A nanobody against a Cu-Zn superoxide dismutase

The target is a Cu-Zn family superoxide dismutase from Novosphingobium, possibly a single domain of the protein. Enzymes of this family convert superoxide to oxygen and hydrogen peroxide.

Target sequence: MATANLTDGMGKSVGMARVEQTGTVMRLVAEVSGLSTGDHGIHLHTTGKCEAPAFASAGGHLNPSSHQHGSMNPAGPHLGDLPNVAVGADGKGALSFVLTGSAAELAASLLDADGTAVVVHASADDYKTDPSGNSGGRIACGVLNRPA

The binder is a 125-residue nanobody, and its starting sequence is: QVQLVESGGGVVQPGRSLRLSCAASGSVLRIQIMGWYRQAPGKQRELVASILVSNGKTNYADSVKGRFTISRDNSKNTMYLQMNSLKPEDTAVYYCYALVQLGSEGGYQEYENYWGQGTQVTVSS

Computed backbone of the complex, before any changes:
């Protein structure tokens, strides 16, 4: 299991994410708070660095197979592409998603030497437009870390 | 728990049409995305058509644009692929795909990808 504390560009905690393995299945769980109402794109990014305020240091979406963005894109998806997290009127949202791929491939990609960041975006992912689904700016970021 | 079952495959001559169906059953809260993949012998599985359920927007591989149409029956958990002007290159096993929301337990929106078992389409004289 690996976990990330999600912080916004001002350093405020806005949630957490984790990856859990049960048998051959890996699941991404994310909980967010203090965000605007509506769908927000959320993705795994290729570099485990979350330098505020723009989080450009996380790089692009995790993409070891050199695909384009989106589960609706014939040239996609990225390994790091996830369903939107829906944020309610209370500013909260919670997502659970079974990641696609073998547990070995996922572990190698997520926990390699350059690490992985979880990034929440300002707007919804449209599931098809490269490179980010038109999901807008990066509003929260956290680095996935194994427990000691 | 969730099953996707394809039907409508068969053997047809070039230039003819087929309509594939995919029925979703089981513990489904709702479906977010549906699509059709195909896999020809010795090739990787490829997405040929997809639809976003919330707004009905579609996307197609270049190789099938203008010939294939994906659609849904909103009163049923059923998706269709109308395949017109079929070519020998369209010969493949066609798989139904869905991104499914299974439930909202503990306040979590629980998503999982599902795949059908496939239906064979053969285009030959």
């Amino acid at each position: 299991m690996a976990t990330a504390n999600l912080t916004d560009g001002m350093g405020k905690s806005v949630g957490m994410a984790r990856v859990e393995q049960t048998g051959t299945v890996m699941r991404l769980v994310a909980e967010v708070s203090g965000l605007s109402t509506g769908d927000h794109g959320i993705h795994l990014h290729t570099t485990g660095k979350c330098e505020a305020p723009a989080f450009a240091s996380a790089g692009g979406h995790l993409n070891p197979s050199s695909h384009q963005h989106g589960s609706m894109n014939p040239a996609g998806p990225h390994l790091g592409d996830l369903p939107n997290v829906a944020v309610g009127a209370d500013g909260k949202g919670a997502l659970s998603f079974v990641l696609t791929g073998s547990a070995a491939e996922l572990a190698a990609s997520l926990l390699d030497a350059d690490g992985t960041a979880v990034v929440v975006h300002a707007s919804a992912d449209d599931y098809k437009t490269d490179p980010s689904g038109n999901s807008g700016g990066r509003i929260a970021c956290g680095v996935l870390n194994r427990p000691a | 728990q969730v099953q996707l079952v394809e039907s409508g495959g068969g053997v047809v001559q070039p230039g003819r049409s087929l309509r594939l169906s995919c029925a979703a059953s089981g513990s489904v809260l709702r479906i977010q995305i549906m699509g059709w993949y195909r896999q020809a012998p010795g090739k990787q599985r490829e997405l040929v058509a997809s639809i976003l359920v919330s707004n009905g927007k579609t996307n197609y591989a270049d190789s099938v644009k203008g010939r294939f149409t994906i659609s849904r029956d909103n009163s049923k958990n059923t998706m269709y692929l109308q395949m017109n002007s079929l070519k020998p290159e369209d010969t493949a096993v066609y798989y139904c795909y869905a991104l499914v929301q299974l439930g909202s337990e503990g306040g979590y929106q629980e998503y999982e990808n599902y795949w059908g078992q496939g239906t064979q389409v053969t285009v030959s004289s």

The site combines a strand edge, around target A94 to V98, with loops bearing M72, P74, P83 and Y127. The nanobody's CDR3 runs along the strand, while CDR1, CDR2 and nearby framework meet the loops. Numbering is sequential along each chain and follows no antibody scheme. All structures and effects on binding here are computed, not measured. Each trial edits the binder and is compared with the baseline, the best design so far.

The first trial is I33W+E110T. I33, in CDR1, rests against target M72 and Y127, while E110, in CDR3, only grazes target S96. The pair ranks far lower. W33 keeps M72 and hydrogen-bonds to target S71 but loses Y127, and T110 remains peripheral. Binder L52 also loses Y127, and binder L99 loses target P83 and F97. The bulky indole may push the surfaces apart, although the edits are not tested separately.

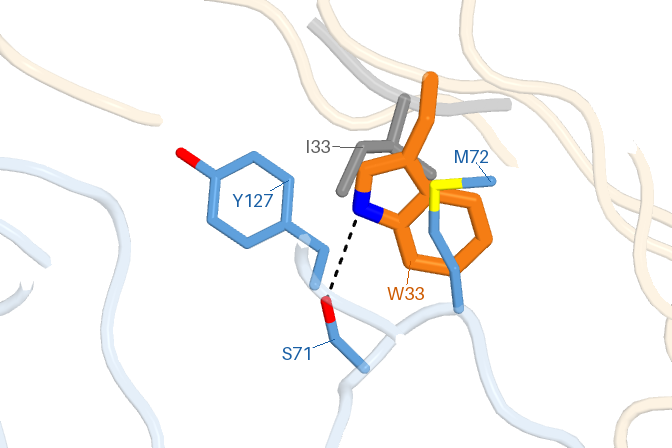
I33W beside target S71, M72 and Y127, with the old side chain gray, the new one orange and target residues blue. Here and below, any dashes link polar atoms that lie close in one sampled model; the text goes by what most predictions agree on, which may be fewer bonds.

N113G removes a CDR3 side chain that lies against target F97 and hydrogen-bonds to target T100. It is computed to be strongly unfavorable, and no reliable bound structure emerges. Glycine offers neither interaction and may also loosen the loop.

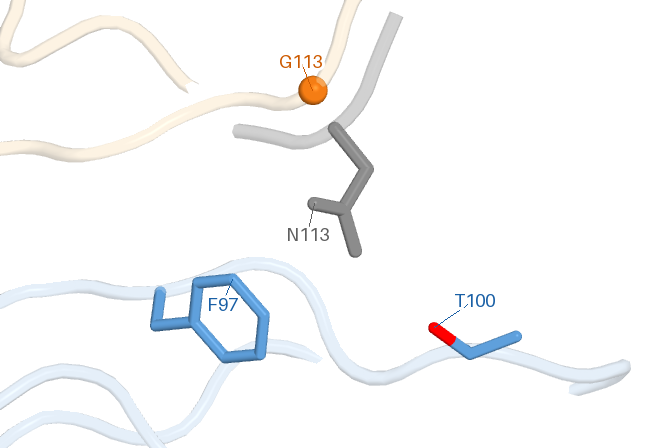
N113G with target F97 and T100.

G107Y places a ring in CDR3 where glycine just brushes target A94. The design ranks lower. Y107 reaches target E31 and A94, but binder N113 loses F97, so the local gain may come at the price of a shifted loop.

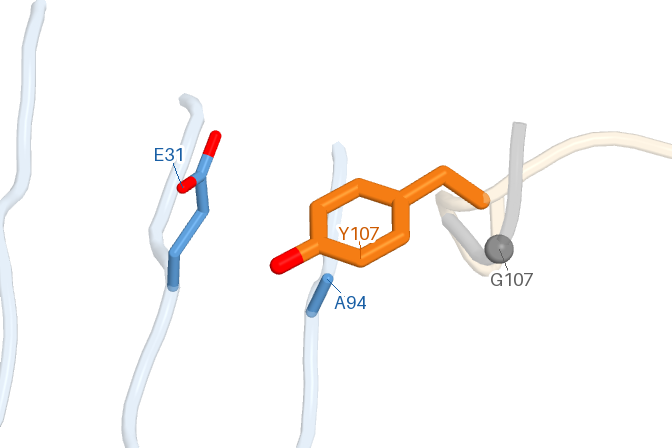
G107Y with target E31 and A94.

In I33Y+N59Y, tyrosines replace the isoleucine touching target M72 and Y127 and a CDR2 asparagine that hydrogen-bonds to the M72 backbone. The result ranks far lower, with no dependable placement of the binder. Crowding around M72 is plausible, but either ring could be responsible.

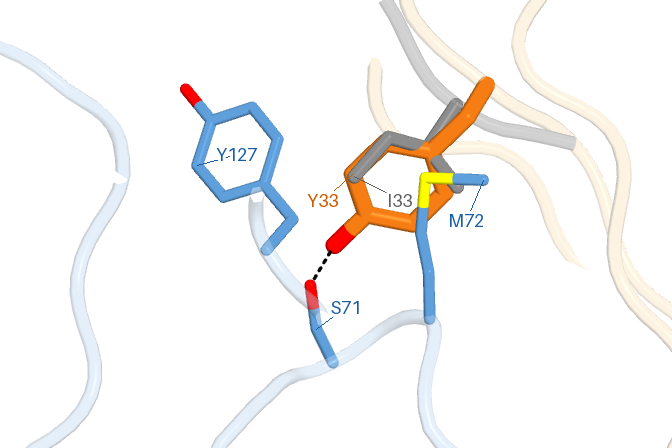
I33Y with target S71, M72 and Y127.

Y108I changes a CDR3 tyrosine that covers target V29, E31, A94, L95 and S96 and hydrogen-bonds to E31. The edit is computed to be favorable and enters the baseline. I108 retains only A94, L95 and S96. Binder Y111 also loses target L95 and F97, and binder N113 its bond to T100. These losses do not explain the gain, though isoleucine's preference for an extended backbone may suit a segment paired with a strand.

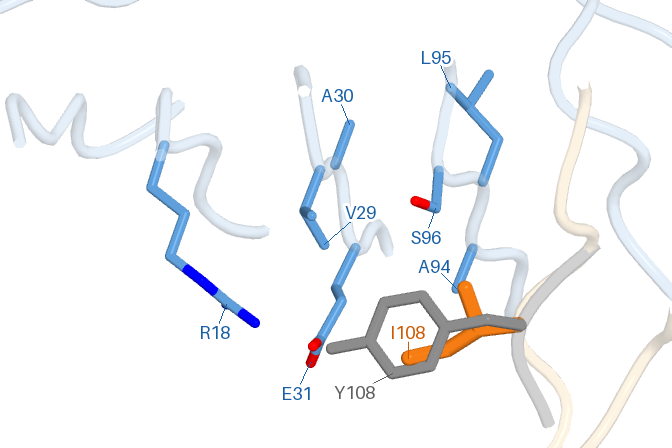
Y108I among target V29, E31, A94, L95 and S96.

I33L swaps the residue against target M72 and Y127 for its isomer. This design ranks far lower and yields no trustworthy complex. Since size and hydrophobicity barely change, the position probably depends on isoleucine's shape, with its branch next to the backbone. That would also fit the tryptophan and tyrosine results.

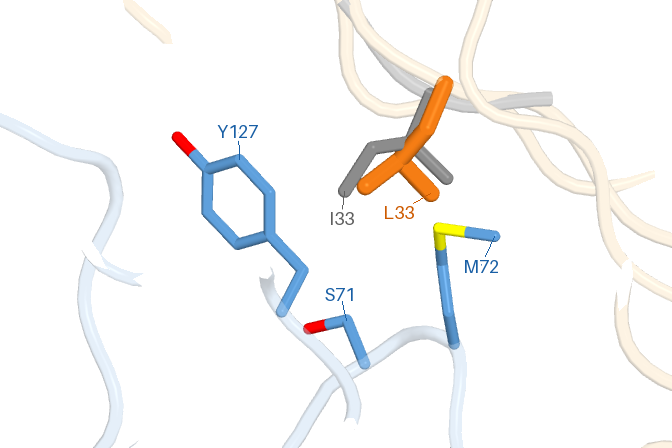
I33L with target S71, M72 and Y127.

Q32F+Y97T alters marginal contacts: Q32, in CDR1, skims target Y127, and Y97, at the base of CDR3, skims target S71. The combination is computed to be strongly unfavorable, leaving the binding mode uncertain. Such light contacts do not account for this, and one of the residues may instead support the nanobody's own structure.

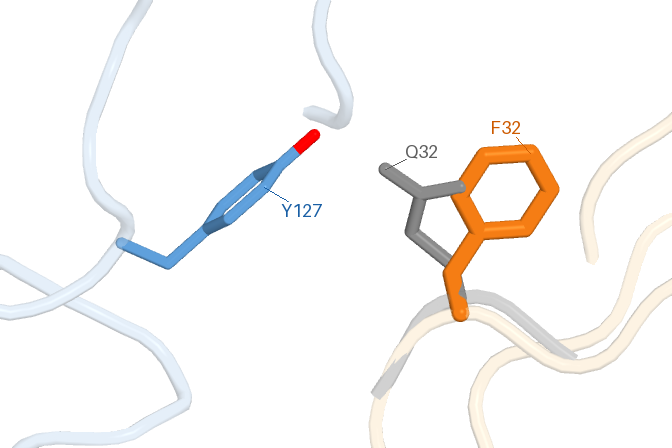
Q32F beside target Y127.

L52F+Y111D involves both parts of the site. L52, in CDR2, sits against target M72 and Y127. Y111, in CDR3, touches target P83 and pairs its backbone with target S96 and V98. The design ranks far lower, and no convincing complex is predicted. Aspartate would put a charge on a largely nonpolar patch, and phenylalanine may crowd M72, but their shares cannot be separated.

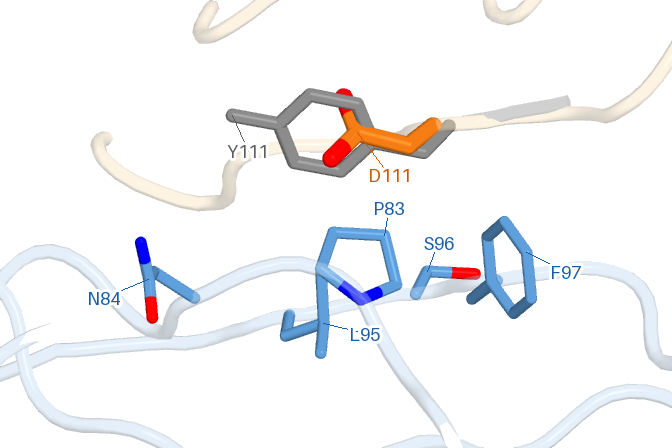
Y111D near target P83, N84, L95, S96 and F97.

Q109E puts a charge on a CDR3 residue whose backbone hydrogen-bonds to those of target A94 and S96. Its effect is computed to be strongly unfavorable. The pairing survives, and binder Y111 even regains target L95 and F97, so the contacts give no explanation. One possibility is that glutamine fits a partly sheltered space where a carboxylate is costly to strip of water.

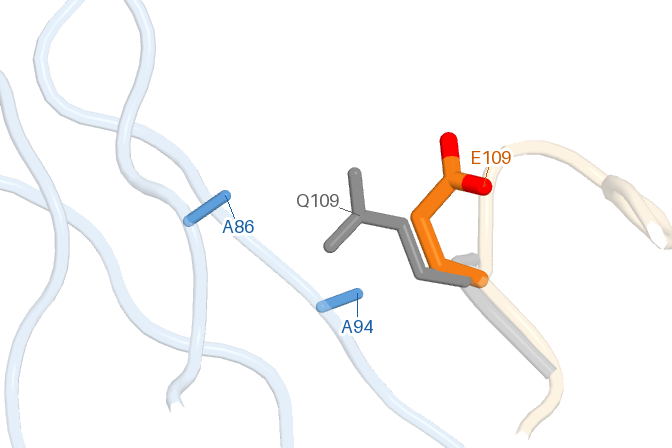
Q109E with target A86 and A94.

K57D+G107Y reverses the charge of a CDR2 lysine that lightly touches target M72 and K128, and again replaces the glycine near target A94. The pair ranks higher and becomes the baseline. D57 forms a salt bridge with K128, Y107 lies on A94, and binder Y111 recovers target L95. Turning repulsion between lysines into attraction could help. G107Y alone was unfavorable earlier, but its neighbor is now I108, so neither edit can be given the credit.

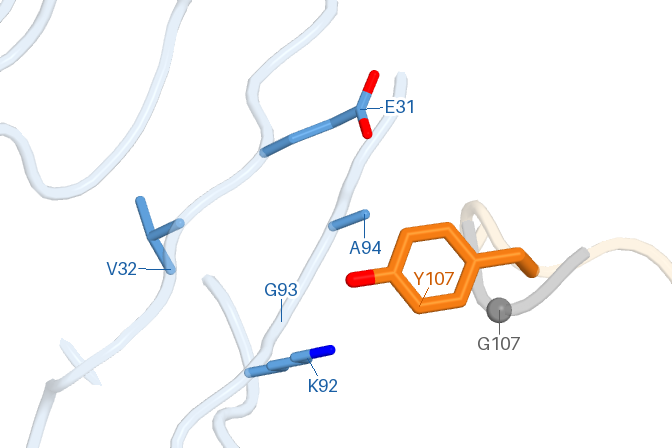
G107Y near target E31, K92, G93 and A94.

D57N+N59D moves the negative charge along CDR2, from the residue bridging to target K128 to the one bonded to the target M72 backbone. The ranking is essentially unchanged, and the baseline stays. Both interactions disappear, while D59 settles against target P74. Either that contact compensates or the lost bonds contribute little.

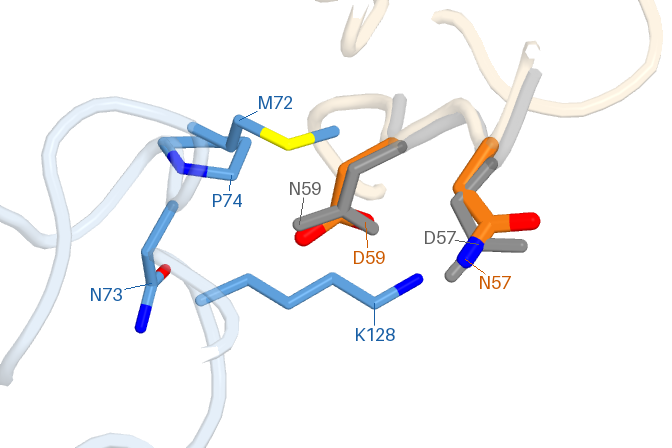
D57N and N59D with target M72, N73, P74 and K128.

Next comes Q32L+E112Q. In the current baseline, Q32 touches and hydrogen-bonds to target Y127, and E112, in CDR3, lies against target V98. The pair is computed to be favorable and is carried forward. L32 keeps the Y127 contact without the hydrogen bond, and Q112 stays on V98. Leucine suits an aromatic surface and a neutral amide may sit more easily beside valine, so either or both could contribute.

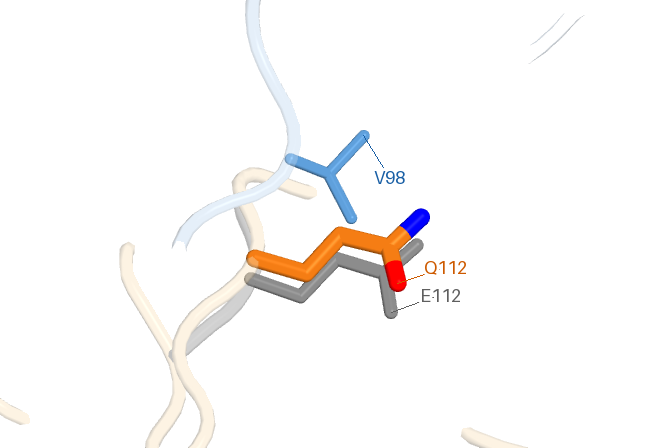
E112Q beside target V98.

L29R+R30S changes CDR1 residues that have no lasting contact with the target. The design ranks about level with the baseline and is not adopted. The new residues likewise stay clear of the target, which probably explains the indifference.

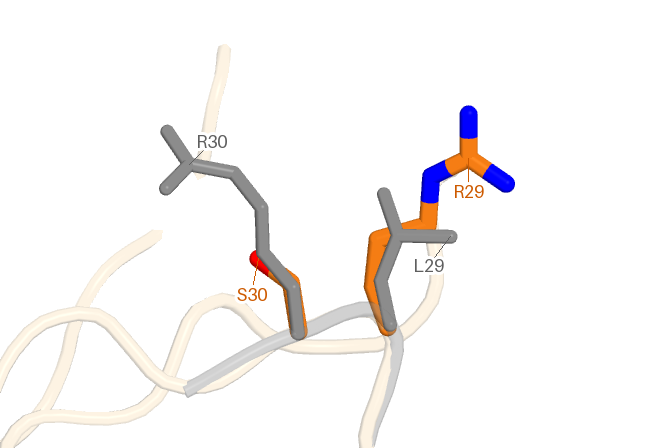
L29R and R30S, with no target residue close enough to be drawn.

L32Y+Q109T replaces the leucine on target Y127 and the glutamine whose backbone pairs with target A94 and S96. It ranks far lower. Y32 touches and hydrogen-bonds to Y127, and T109 preserves the pairing, but binder N113 loses target F97. The cause is unresolved, though the result fits both a need for glutamine at 109 and a poor tolerance of rings at 32.

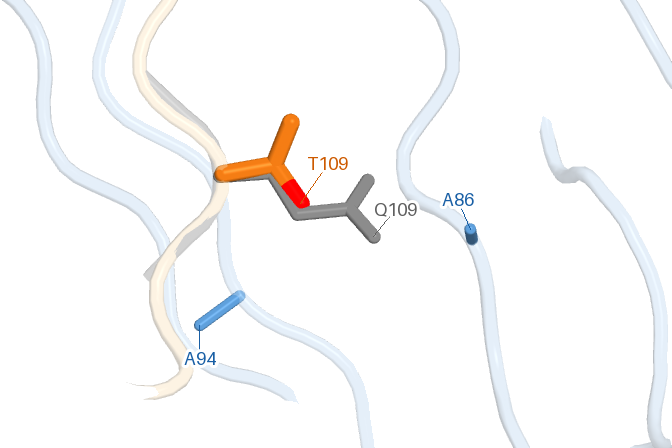
Q109T with target A86 and A94.

N113G is now tried on a baseline in which the asparagine touches target F97 but no longer bonds to T100. The edit is computed to be unfavorable. G113 makes no stable contact, and binder L99 loses target P83. The side chain thus seems useful even without its hydrogen bond, perhaps by covering F97 and steadying CDR3.

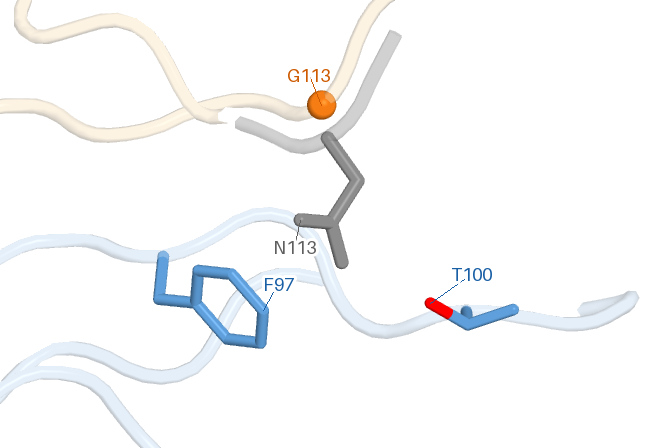
N113G on the later baseline, with target F97 and T100.

The best design carries Q32L+K57D+G107Y+Y108I+E112Q. It ranks far higher than the start and has a confidently predicted interface.

Final sequence: QVQLVESGGGVVQPGRSLRLSCAASGSVLRILIMGWYRQAPGKQRELVASILVSNGDTNYADSVKGRFTISRDNSKNTMYLQMNSLKPEDTAVYYCYALVQLGSEGYIQEYQNYWGQGTQVTVSS

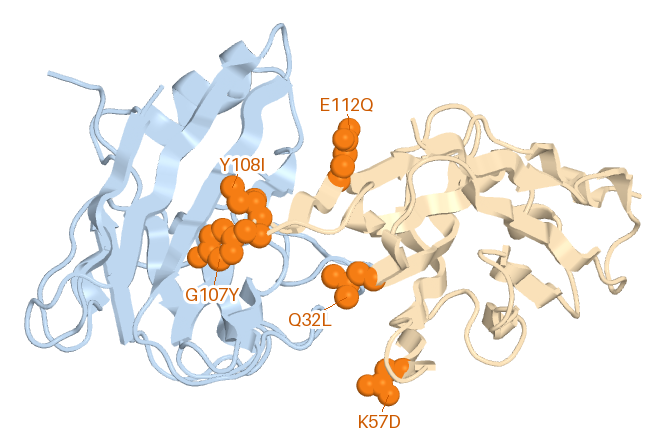
The whole final complex, with the target pale blue, the binder pale orange and side chains that differ from the start as orange spheres.

Along the target's strand, the predictions favor a CDR3 that pairs through the backbones of binder 109 and 111 with target A94, S96 and V98. They prefer isoleucine to tyrosine at 108 and glutamine to glutamate at 109. Binder L99, Y111 and N113 cover the nonpolar patch of target P83, L95 and F97. Y107 and Q112 belong to favorable pairs, but neither is shown to help alone.

At the target's loops, the predictions favor aliphatic side chains around M72 and Y127: isoleucine specifically at binder 33, with leucines at 32 and 52. Binder L47 and A61 meet target P74, and S50 and N59 bond to the M72 backbone. Aspartate at binder 57 suits target K128, but that salt bridge appears dispensable and is not a firm feature of the final model. The changes to avoid are leucine at 33, a negative charge at 109 and glycine at 113. Rings at 32, 33, 52 or 59, aspartate at 111 and threonine at 97 or 109 also warrant caution, although they were tried only in pairs.